The target is a DNA transformation protein from Vibrio, or possibly one domain of it.

Target sequence: MFGGFGLFKDKIMFALVHKEHIYFRFDDASQHTFEPEALIRFTYKKSGSITNTQYFTHESFKSNTALVLEHAQNALIRAEQRKQSSRVSFNEQRIKDLPNMTYNMEIMLKKSGVDSVTALKRLGALQSFVRLKKQFPEIGDKAVLSIQGAISGRHSAVLAKSERSKLLRLVKAI

Starting nanobody, numbered sequentially along the chain: QVQLVESGGGLVQPGRSLRLSCAASGYTDSIYFEAWYRQAPGKQRELVASILGFAFPLYADSVKGRFTISRDNGKNTVYLQMNSLKPEDTAVYYCNVNGRSYWGQGTQVTVSS

Co-folded model of the target and the binder:
Amino acid sequence: MFGGFGLFKDKIMFALVHKEHIYFRFDDASQHTFEPEALIRFTYKKSGSITNTQYFTHESFKSNTALVLEHAQNALIRAEQRKQSSRVSFNEQRIKDLPNMTYNMEIMLKKSGVDSVTALKRLGALQSFVRLKKQFPEIGDKAVLSIQGAISGRHSAVLAKSERSKLLRLVKAI
Amino acid sequence: QVQLVESGGGLVQPGRSLRLSCAASGYTDSIYFEAWYRQAPGKQRELVASILGFAFPLYADSVKGRFTISRDNGKNTVYLQMNSLKPEDTAVYYCNVNGRSYWGQGTQVTVSS
Repeated sequence: MFGGFGLFKDKIMFALVHKEHIYFRFDDASQHTFEPEALIRFTYKKSGSITNTQYFTHESFKSNTALVLEHAQNALIRAEQRKQSSRVSFNEQRIKDLPNMTYNMEIMLKKSGVDSVTALKRLGALQSFVRLKKQFPEIGDKAVLSIQGAISGRHSAVLAKSERSKLLRLVKAI
Repeated sequence: QVQLVESGGGLVQPGRSLRLSCAASGYTDSIYFEAWYRQAPGKQRELVASILGFAFPLYADSVKGRFTISRDNGKNTVYLQMNSLKPEDTAVYYCNVNGRSYWGQGTQVTVSS
């Protein structure tokens, strides 16, 4: 670790120590009350370039042990939450990874209240499309075919003709 | 059930040393924080020394350079080596694990001429 080491609870890193300074990860300003200029970022050099980390220290961490403990406990909570969220995402197939789906379609579906493959399959293609159209009125009716293919694990081009016609009729009747 | 047993206290003259031990058992959470606190009569309990992640010690300003916190990984025991003791170090000393509100009986340290 570039002359430093991590502090762990089991396998979950909650702090970094370098040259006797303790650093905590802060991803946004809501996680601390320090002025941005007072935070010192941990950086290191790799292959001729400087890597900026999201680990920061503060002068008060030298002498205020109660404050350090508070930040360590909160950093551990955040690290546990990140690991649990990553494991849920890793164990669950993403909408963008389904046939006919893209990253943009996943984002649009999430904004429409369809935030998982489980939700997409539970609602079905028609109801998912209704939510999507409500939030994004410009979307074309053929998106319902893309969603049906995604749910059934097929490219939309191989949907049966009768299936395609039925879905397009139902969408137009909305 | 969690049990914290402090030991090693006593009556000593100023300038002498003591070594406190804390045996922790019965907890189900992994340890990431171990600490010594002390409480003098009529005063609030205060943090004296701590070790984060088994590796990063922190000390109150009043004990820096005189006290050393350490641990024995094989015994789940944490120690406080107290050198150059002063009368103002007189207190009941308590260990703590993971910042929990569970406290043992503590061990009395009295520094008196």

All structures and effects on binding described here are computed, and none has been tested by experiment.

In the first trial, does changing the binder's S to K at position 30 and G to Y at position 53 leave it with less predicted affinity than the starting design?

Result: Yes, far less. In CDR1, S30 lies against target K9 and hydrogen bonds to target D10, while G53 in CDR2 just grazes target L7, F8 and F14. The variant has no reliable pose. Lysine might be repelled by K9, or tyrosine might not fit where glycine sat. The starting design remains the template, the design on which each trial is built and against which it is judged.

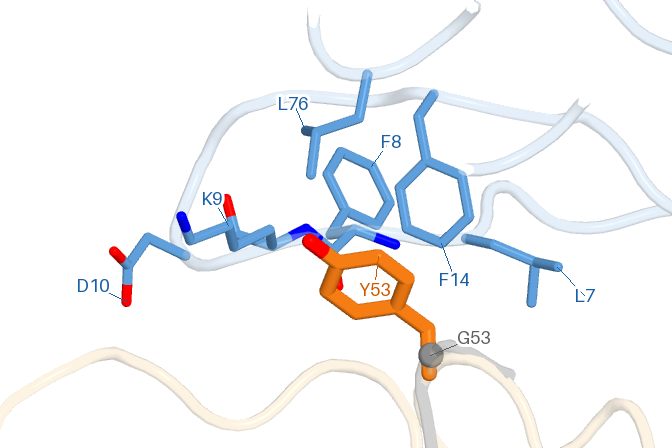
G to Y at position 53, overlaid on the earlier pose near target L7, F8 and F14, with the old side chain gray, the new one orange and target residues blue. The close-ups each come from a single predicted structure, whose polar contacts are dashed; the text goes by what most predictions agree on, which may be fewer bonds.

Would L to R at position 52 and F to W at position 56 change the predicted binding?

Result: Yes, it becomes much weaker, and the template stays. Both binder residues lie in CDR2 and make nonpolar contacts, L52 with target A72 and F56 with target L7, V17 and I22. The variant cannot be placed with confidence. Charge at the first site or bulk at the second could be responsible.

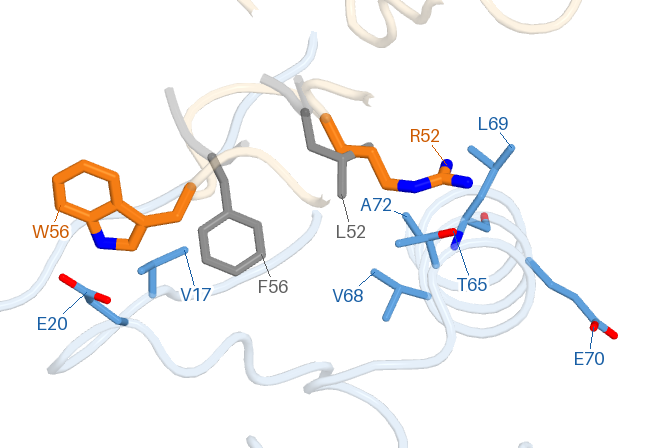
L to R at position 52 and F to W at position 56, overlaid on the earlier pose near target V17, V68 and A72.

With F to Y at position 33 and F to N at position 56, is the binder expected to hold the target less or more avidly?

Result: Less avidly, so neither substitution is kept. The pose shifts. In CDR1, Y33 keeps the contact F33 had with target L69 and adds target T65. N56, however, finds no lasting partner, plausibly because a small polar amide is a poor match for target L7, V17 and I22.

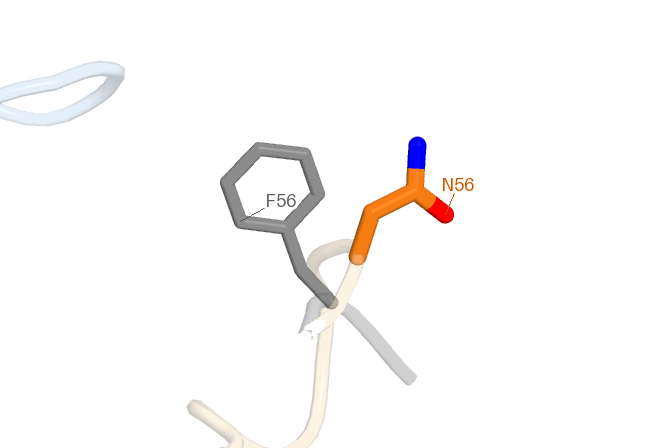
F to N at position 56, with the old binder overlaid on the new pose and no target residue close enough to draw.

How do L to F at position 52 and L to N at position 58 look for binding?

Result: Poor; predicted binding deteriorates sharply, and the template stands. Binder L52 rests on target A72, and L58, also in CDR2, on target T65 and V68. No dependable pose emerges for the variant. A rigid ring may crowd the first site, while asparagine brings less nonpolar surface to the second.

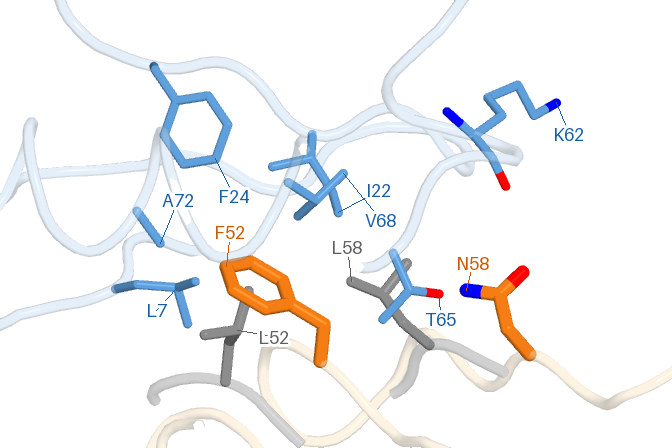
L to F at position 52 and L to N at position 58, near target T65, V68 and A72.

Evaluate L to I at position 52 with L to K at position 58: better binder, worse binder, or equivalent?

Result: A much worse binder in the prediction, with no settled pose, so the template is retained. Isoleucine is as nonpolar as leucine but branches nearer the backbone, which could alter its fit against target A72. Lysine is the more drastic substitution, bringing a charge to where L58 covers target T65 and V68.

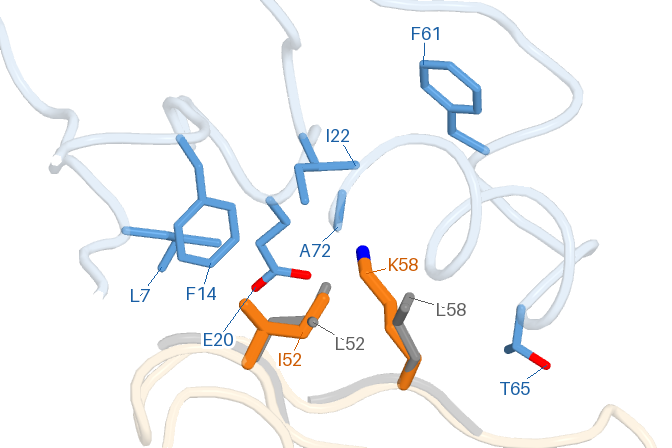
L to I at position 52 and L to K at position 58, overlaid on the earlier pose near target I22, T65 and A72.

Does the variant with Y to T at position 32 and R to K at position 100 retain less predicted affinity than the template?

Result: No, it holds more and becomes the new template. In CDR1, Y32 touched target K9, F14, Q73 and L76, and the smaller T32 keeps only K9 and F14. Its neighbor F33 gains target F14, A72 and Q73, while binder L52 loses A72. Removing the tyrosine ring may let F33 settle closer. In CDR3, neither R100 nor K100 makes a steady contact here, though a contribution from that substitution cannot be excluded.

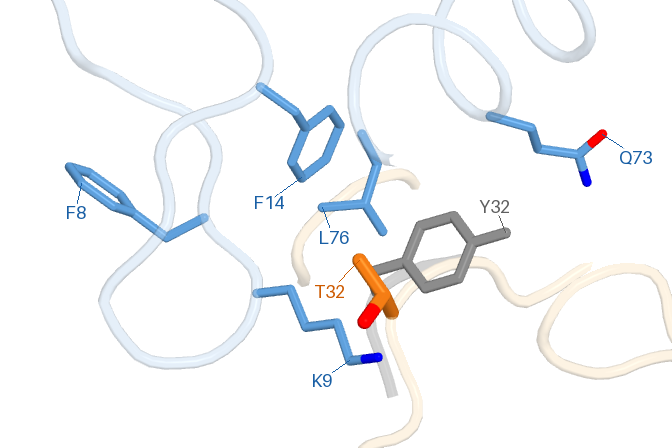
Y to T at position 32, near target K9, F14, Q73 and L76.

Would D to G at position 29 and L to Q at position 58 make any difference to modeled binding?

Result: Yes, it is far weaker, and both are discarded. Glycine removes the carboxylate with which D29, in CDR1, forms a salt bridge to target K9. Glutamine puts a polar group where L58 meets target T65 and V68. Either loss could explain why the variant lacks a reliable pose.

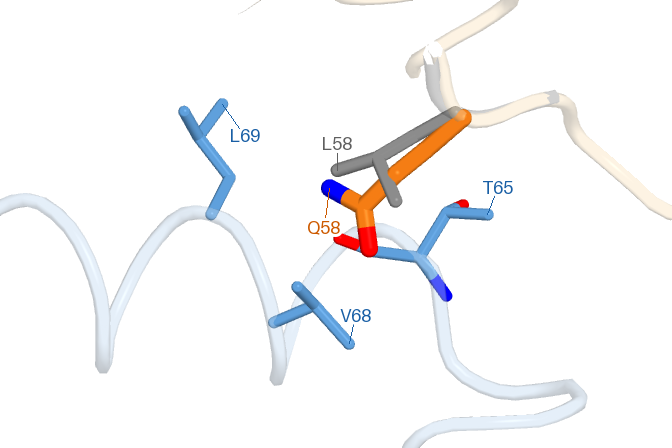
L to Q at position 58, overlaid on the earlier pose near target T65, V68 and L69.

Is predicted binding less or more avid with S to P at position 30 and F to Y at position 56?

Result: Far less avid, so the template stays. Proline has neither serine's hydroxyl nor a backbone NH, and P30 loses the hydrogen bond to target D10 and only brushes target K9. Y56 still lies against target V17 and I22 but no longer L7. Both sites give something up, so the cost cannot be assigned to one.

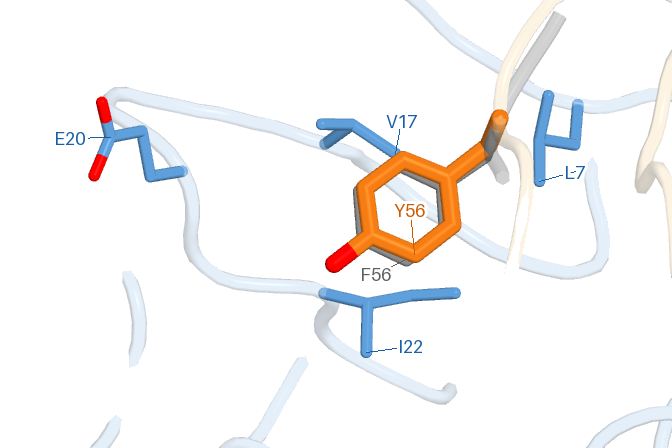
F to Y at position 56, near target L7, V17, E20 and I22.

What is the outlook for binding with S to D at position 30 and Y to L at position 59?

Result: Poor; computed binding falls steeply, and neither is kept. D30 still touches target K9 but loses the hydrogen bond to target D10, as might be expected of two acids. In CDR2, Y59 only skimmed target T65, whereas L59 hydrogen bonds to it through the backbone. Binder S50 and N98 gain contacts with target L69 and L76, respectively. But the D29 salt bridge goes, as do the contacts of F33 with target F14 and F56 with target L7.

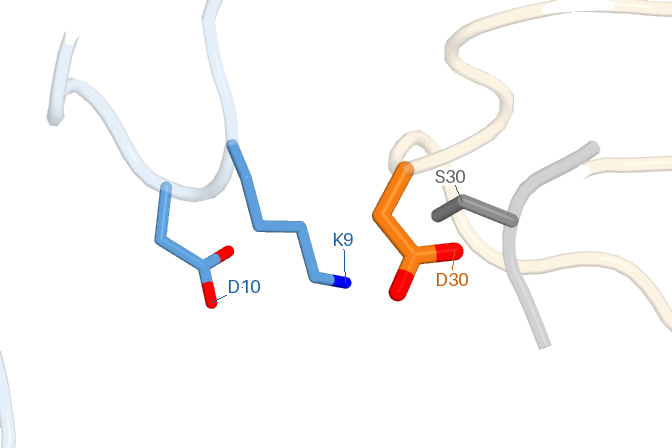
S to D at position 30, beside target K9 and D10.

Do F to L at position 56 and Y to L at position 59 make a better, worse or equivalent binder?

Result: A far worse binder by prediction, leaving the template unchanged. Leucine replaces the ring lying on target L7, V17 and I22 and the ring at the edge of target T65. The variant has no trustworthy pose, and the old contacts do not reveal which substitution matters more.

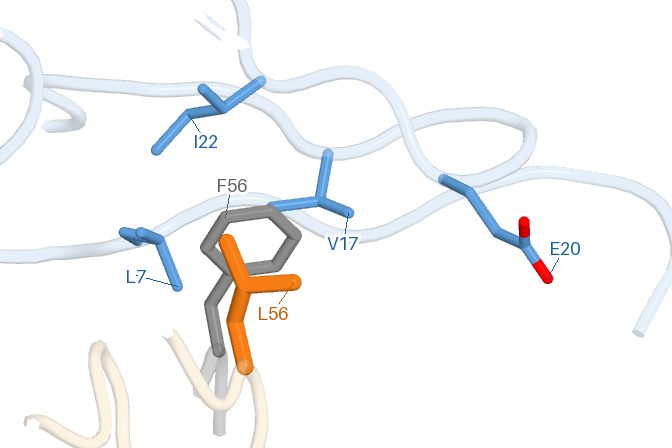
F to L at position 56, near target L7, V17, E20 and I22.

Does F to I at position 33, together with F to L at position 56, lower the predicted affinity?

Result: No, affinity rises, and this variant becomes the template. I33 keeps target F14, A72, Q73 and L76 but releases L69, and L56 only grazes target V17 and I22. Binder S30 gains a hydrogen bond to target K9, although S30 and T32 stop packing against it and D29 comes near the like charges of target D10 and E80. A compact side chain at 33 may seat CDR1 better, but the contacts do not fully explain the gain. L56 also appeared in the previous trial, so its effect evidently needs to be judged alongside the accompanying substitution.

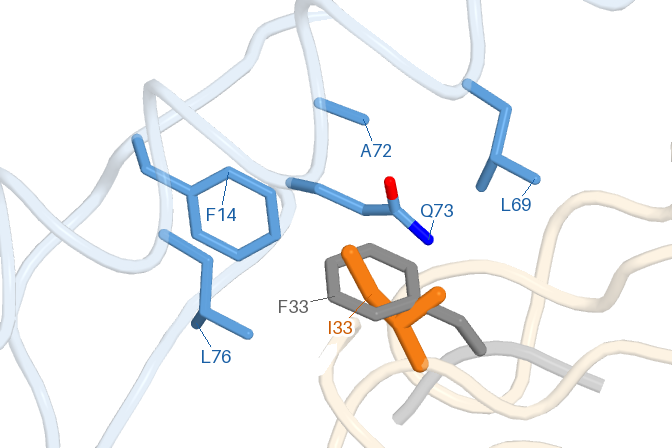
F to I at position 33, among target F14, L69, A72, Q73 and L76.

Would D to Y at position 29 and Y to L at position 59 leave the binder holding the target any differently?

Result: Yes, more weakly in the model, so the template stands. Y29 has no steady contact, giving up the salt bridge to target K9 as it escapes the nearby acids. A salt bridge that the template makes between binder K100 and target E80 also disappears. Position 59 keeps the backbone hydrogen bond to target T65 that the template now has. Binder T32 and L56 regain target K9 and L7, respectively, apparently too little to offset the lost charge pairs.

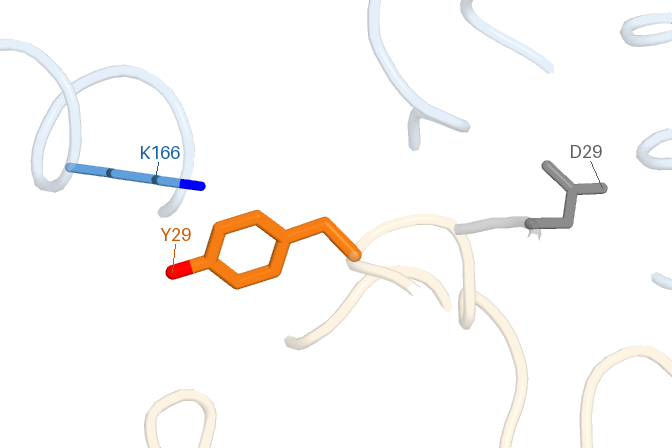
D to Y at position 29, with the old binder overlaid on the new pose and target K166 drawn.

Should we expect less or more avid binding from S to L at position 30 and G to L at position 99?

Result: Much less avid binding is predicted, with no secure pose, and both are dropped. Leucine cannot replace the side-chain hydrogen bonding of S30, which engages target K9 and D10. In CDR3, G99 only brushes target Q73, and a larger residue there may lack room or strain the loop.

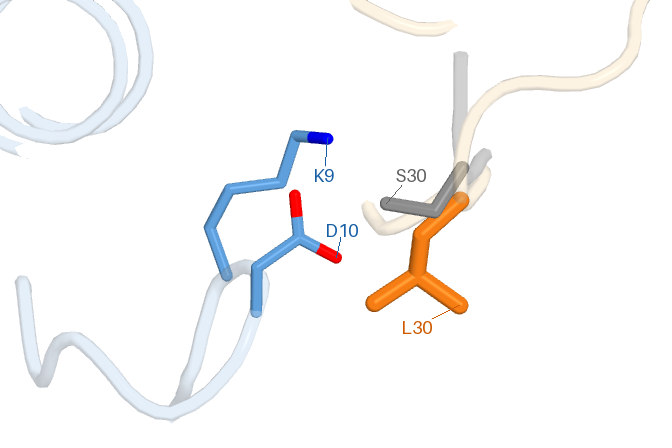
S to L at position 30, overlaid on the earlier pose beside target K9 and D10.

How does binding look with S to H at position 50 and G to Y at position 99?

Result: Poor; modeled binding is greatly reduced, and the template stays. S50 in CDR2 sits against target L69, and G99 lies near target Q73. Both substitutions put rings in place of very small residues, so crowding is plausible, although the variant gives no firm pose to confirm it.

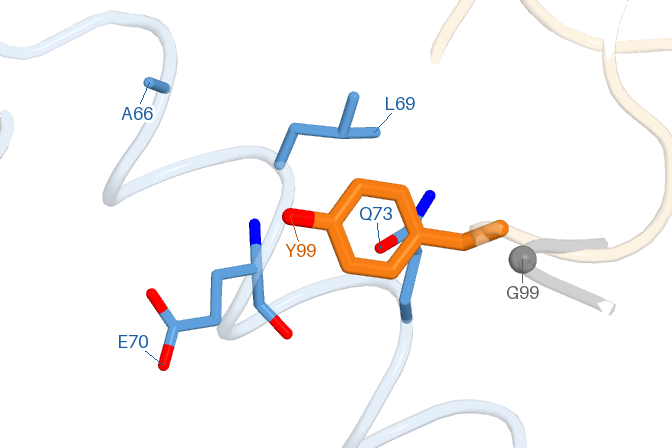
G to Y at position 99, overlaid on the earlier pose near target L69, E70 and Q73.

Evaluate D to I at position 29 with A to P at position 55: better, worse or equivalent?

Result: A much worse binder is predicted, and neither is carried forward. Isoleucine cannot form the salt bridge that D29 makes with target K9. A55 makes only glancing contact with target F5 and L7, but proline could distort CDR2. The variant's placement is too uncertain to say more.

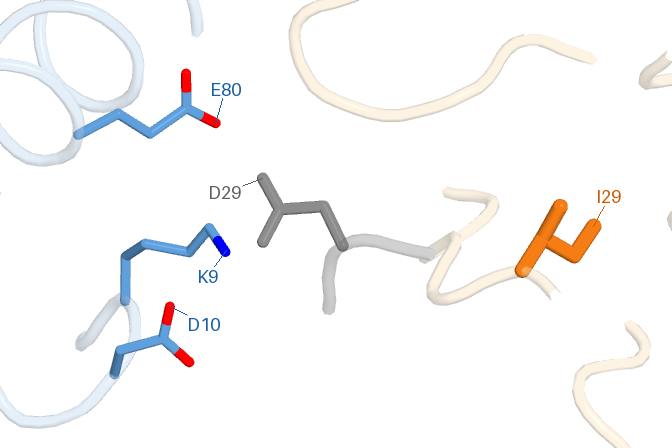
D to I at position 29, overlaid on the earlier pose near target K9, D10 and E80.

Is predicted affinity lower with F to G at position 54 and A to F at position 55?

Result: No, it is higher, and the variant becomes the template. Binder position 54 has no steady target contact before or after, and F55 loses even the light touch of A55 on target F5 and L7. The gain appears in CDR1, where S30 adds a backbone hydrogen bond to target K9. Glycine may let CDR2 relax, but the local contacts do not explain the improvement.

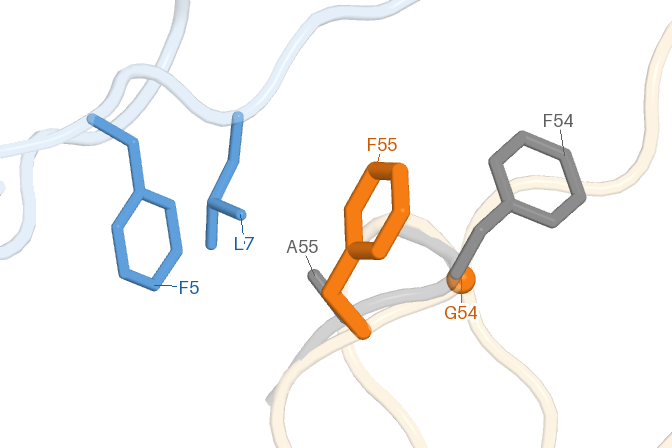
F to G at position 54 and A to F at position 55, near target F5 and L7.

Would L to F at position 56 and S to N at position 101 alter the computed binding?

Result: No, it is essentially the same, so the template is kept. F56 packs against target V17, E20 and I22, where L56 made only light contact, and position 101 in CDR3 stays without a steady partner. Binder F55 gains target V17, and T32 hydrogen bonds to the backbone of target F8. In exchange, T32 loses target L76, I33 loses target F14, and framework Y37 loses its hydrogen bond to target Q73. Gains and losses seem to cancel.

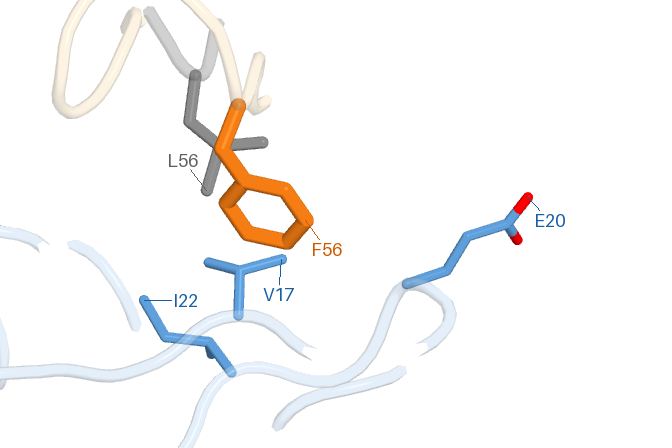
L to F at position 56, near target V17, E20 and I22.

With S to M at position 50 and L to Q at position 52, is the modeled binding less or more avid?

Result: Far less avid, and the template stays. Methionine may be too long for the space S50 occupies against target L69, while glutamine brings a polar amide to where L52 meets target L7 and A72. The variant has no convincing pose.

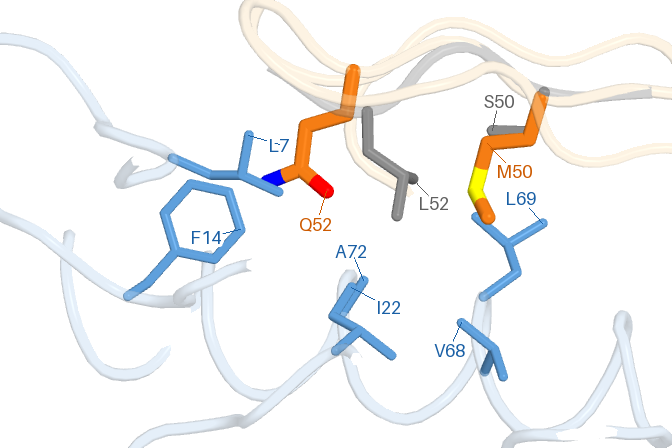
S to M at position 50 and L to Q at position 52, overlaid on the earlier pose near target L7, L69 and A72.

The best design overall carries Y to T at position 32, F to I at 33, F to G at 54, A to F at 55, F to L at 56 and R to K at 100. It is predicted to bind far better than the starting design, and its interface is modeled with confidence.

Final sequence: QVQLVESGGGLVQPGRSLRLSCAASGYTDSITIEAWYRQAPGKQRELVASILGGFLPLYADSVKGRFTISRDNGKNTVYLQMNSLKPEDTAVYYCNVNGKSYWGQGTQVTVSS

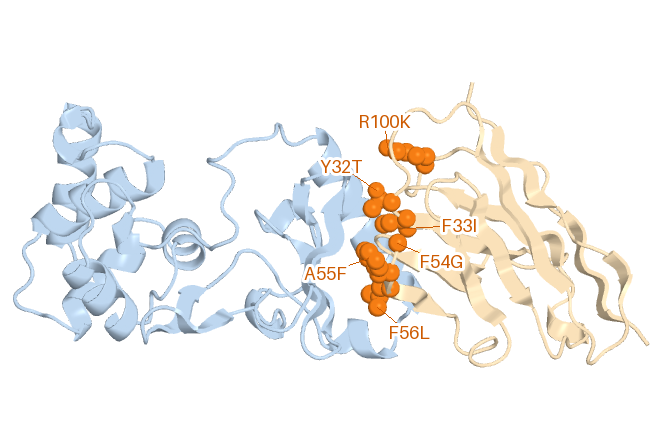
The final complex, with the target pale blue, the binder pale orange and side chains that differ from the start as orange spheres.

Every trial pairs two substitutions, so what this target wants is inferred from patterns. At its charged residues, the predictions favor complementary partners: binder D29 for target K9, S30 for hydrogen bonds to target K9 and D10, and K100 for target E80. Every variant that replaces D29 or S30 fares worse.

Across the largely nonpolar surface, they favor modestly sized side chains. Binder T32 and I33 cover target F14 and L76, with I33 also reaching A72 and Q73. Binder L52 meets target L7 and A72, while L47, S50 and L58 gather around target L69, with the leucines also on T65. Binder Y37 hydrogen bonds to target Q73, the backbone of Y59 bonds to target T65, and N98 rests on target L76. Position 56 can take leucine or phenylalanine, and G54 with F55 is favored despite making no steady contact.

The predictions argue against polar or charged replacements for L58, reshaping or charging L52, enlarging S50, G53 or G99, and putting leucine at 59. They also caution against judging a substitution by its own contacts alone, since a residue that touches less of the target can belong to a design with better predicted binding.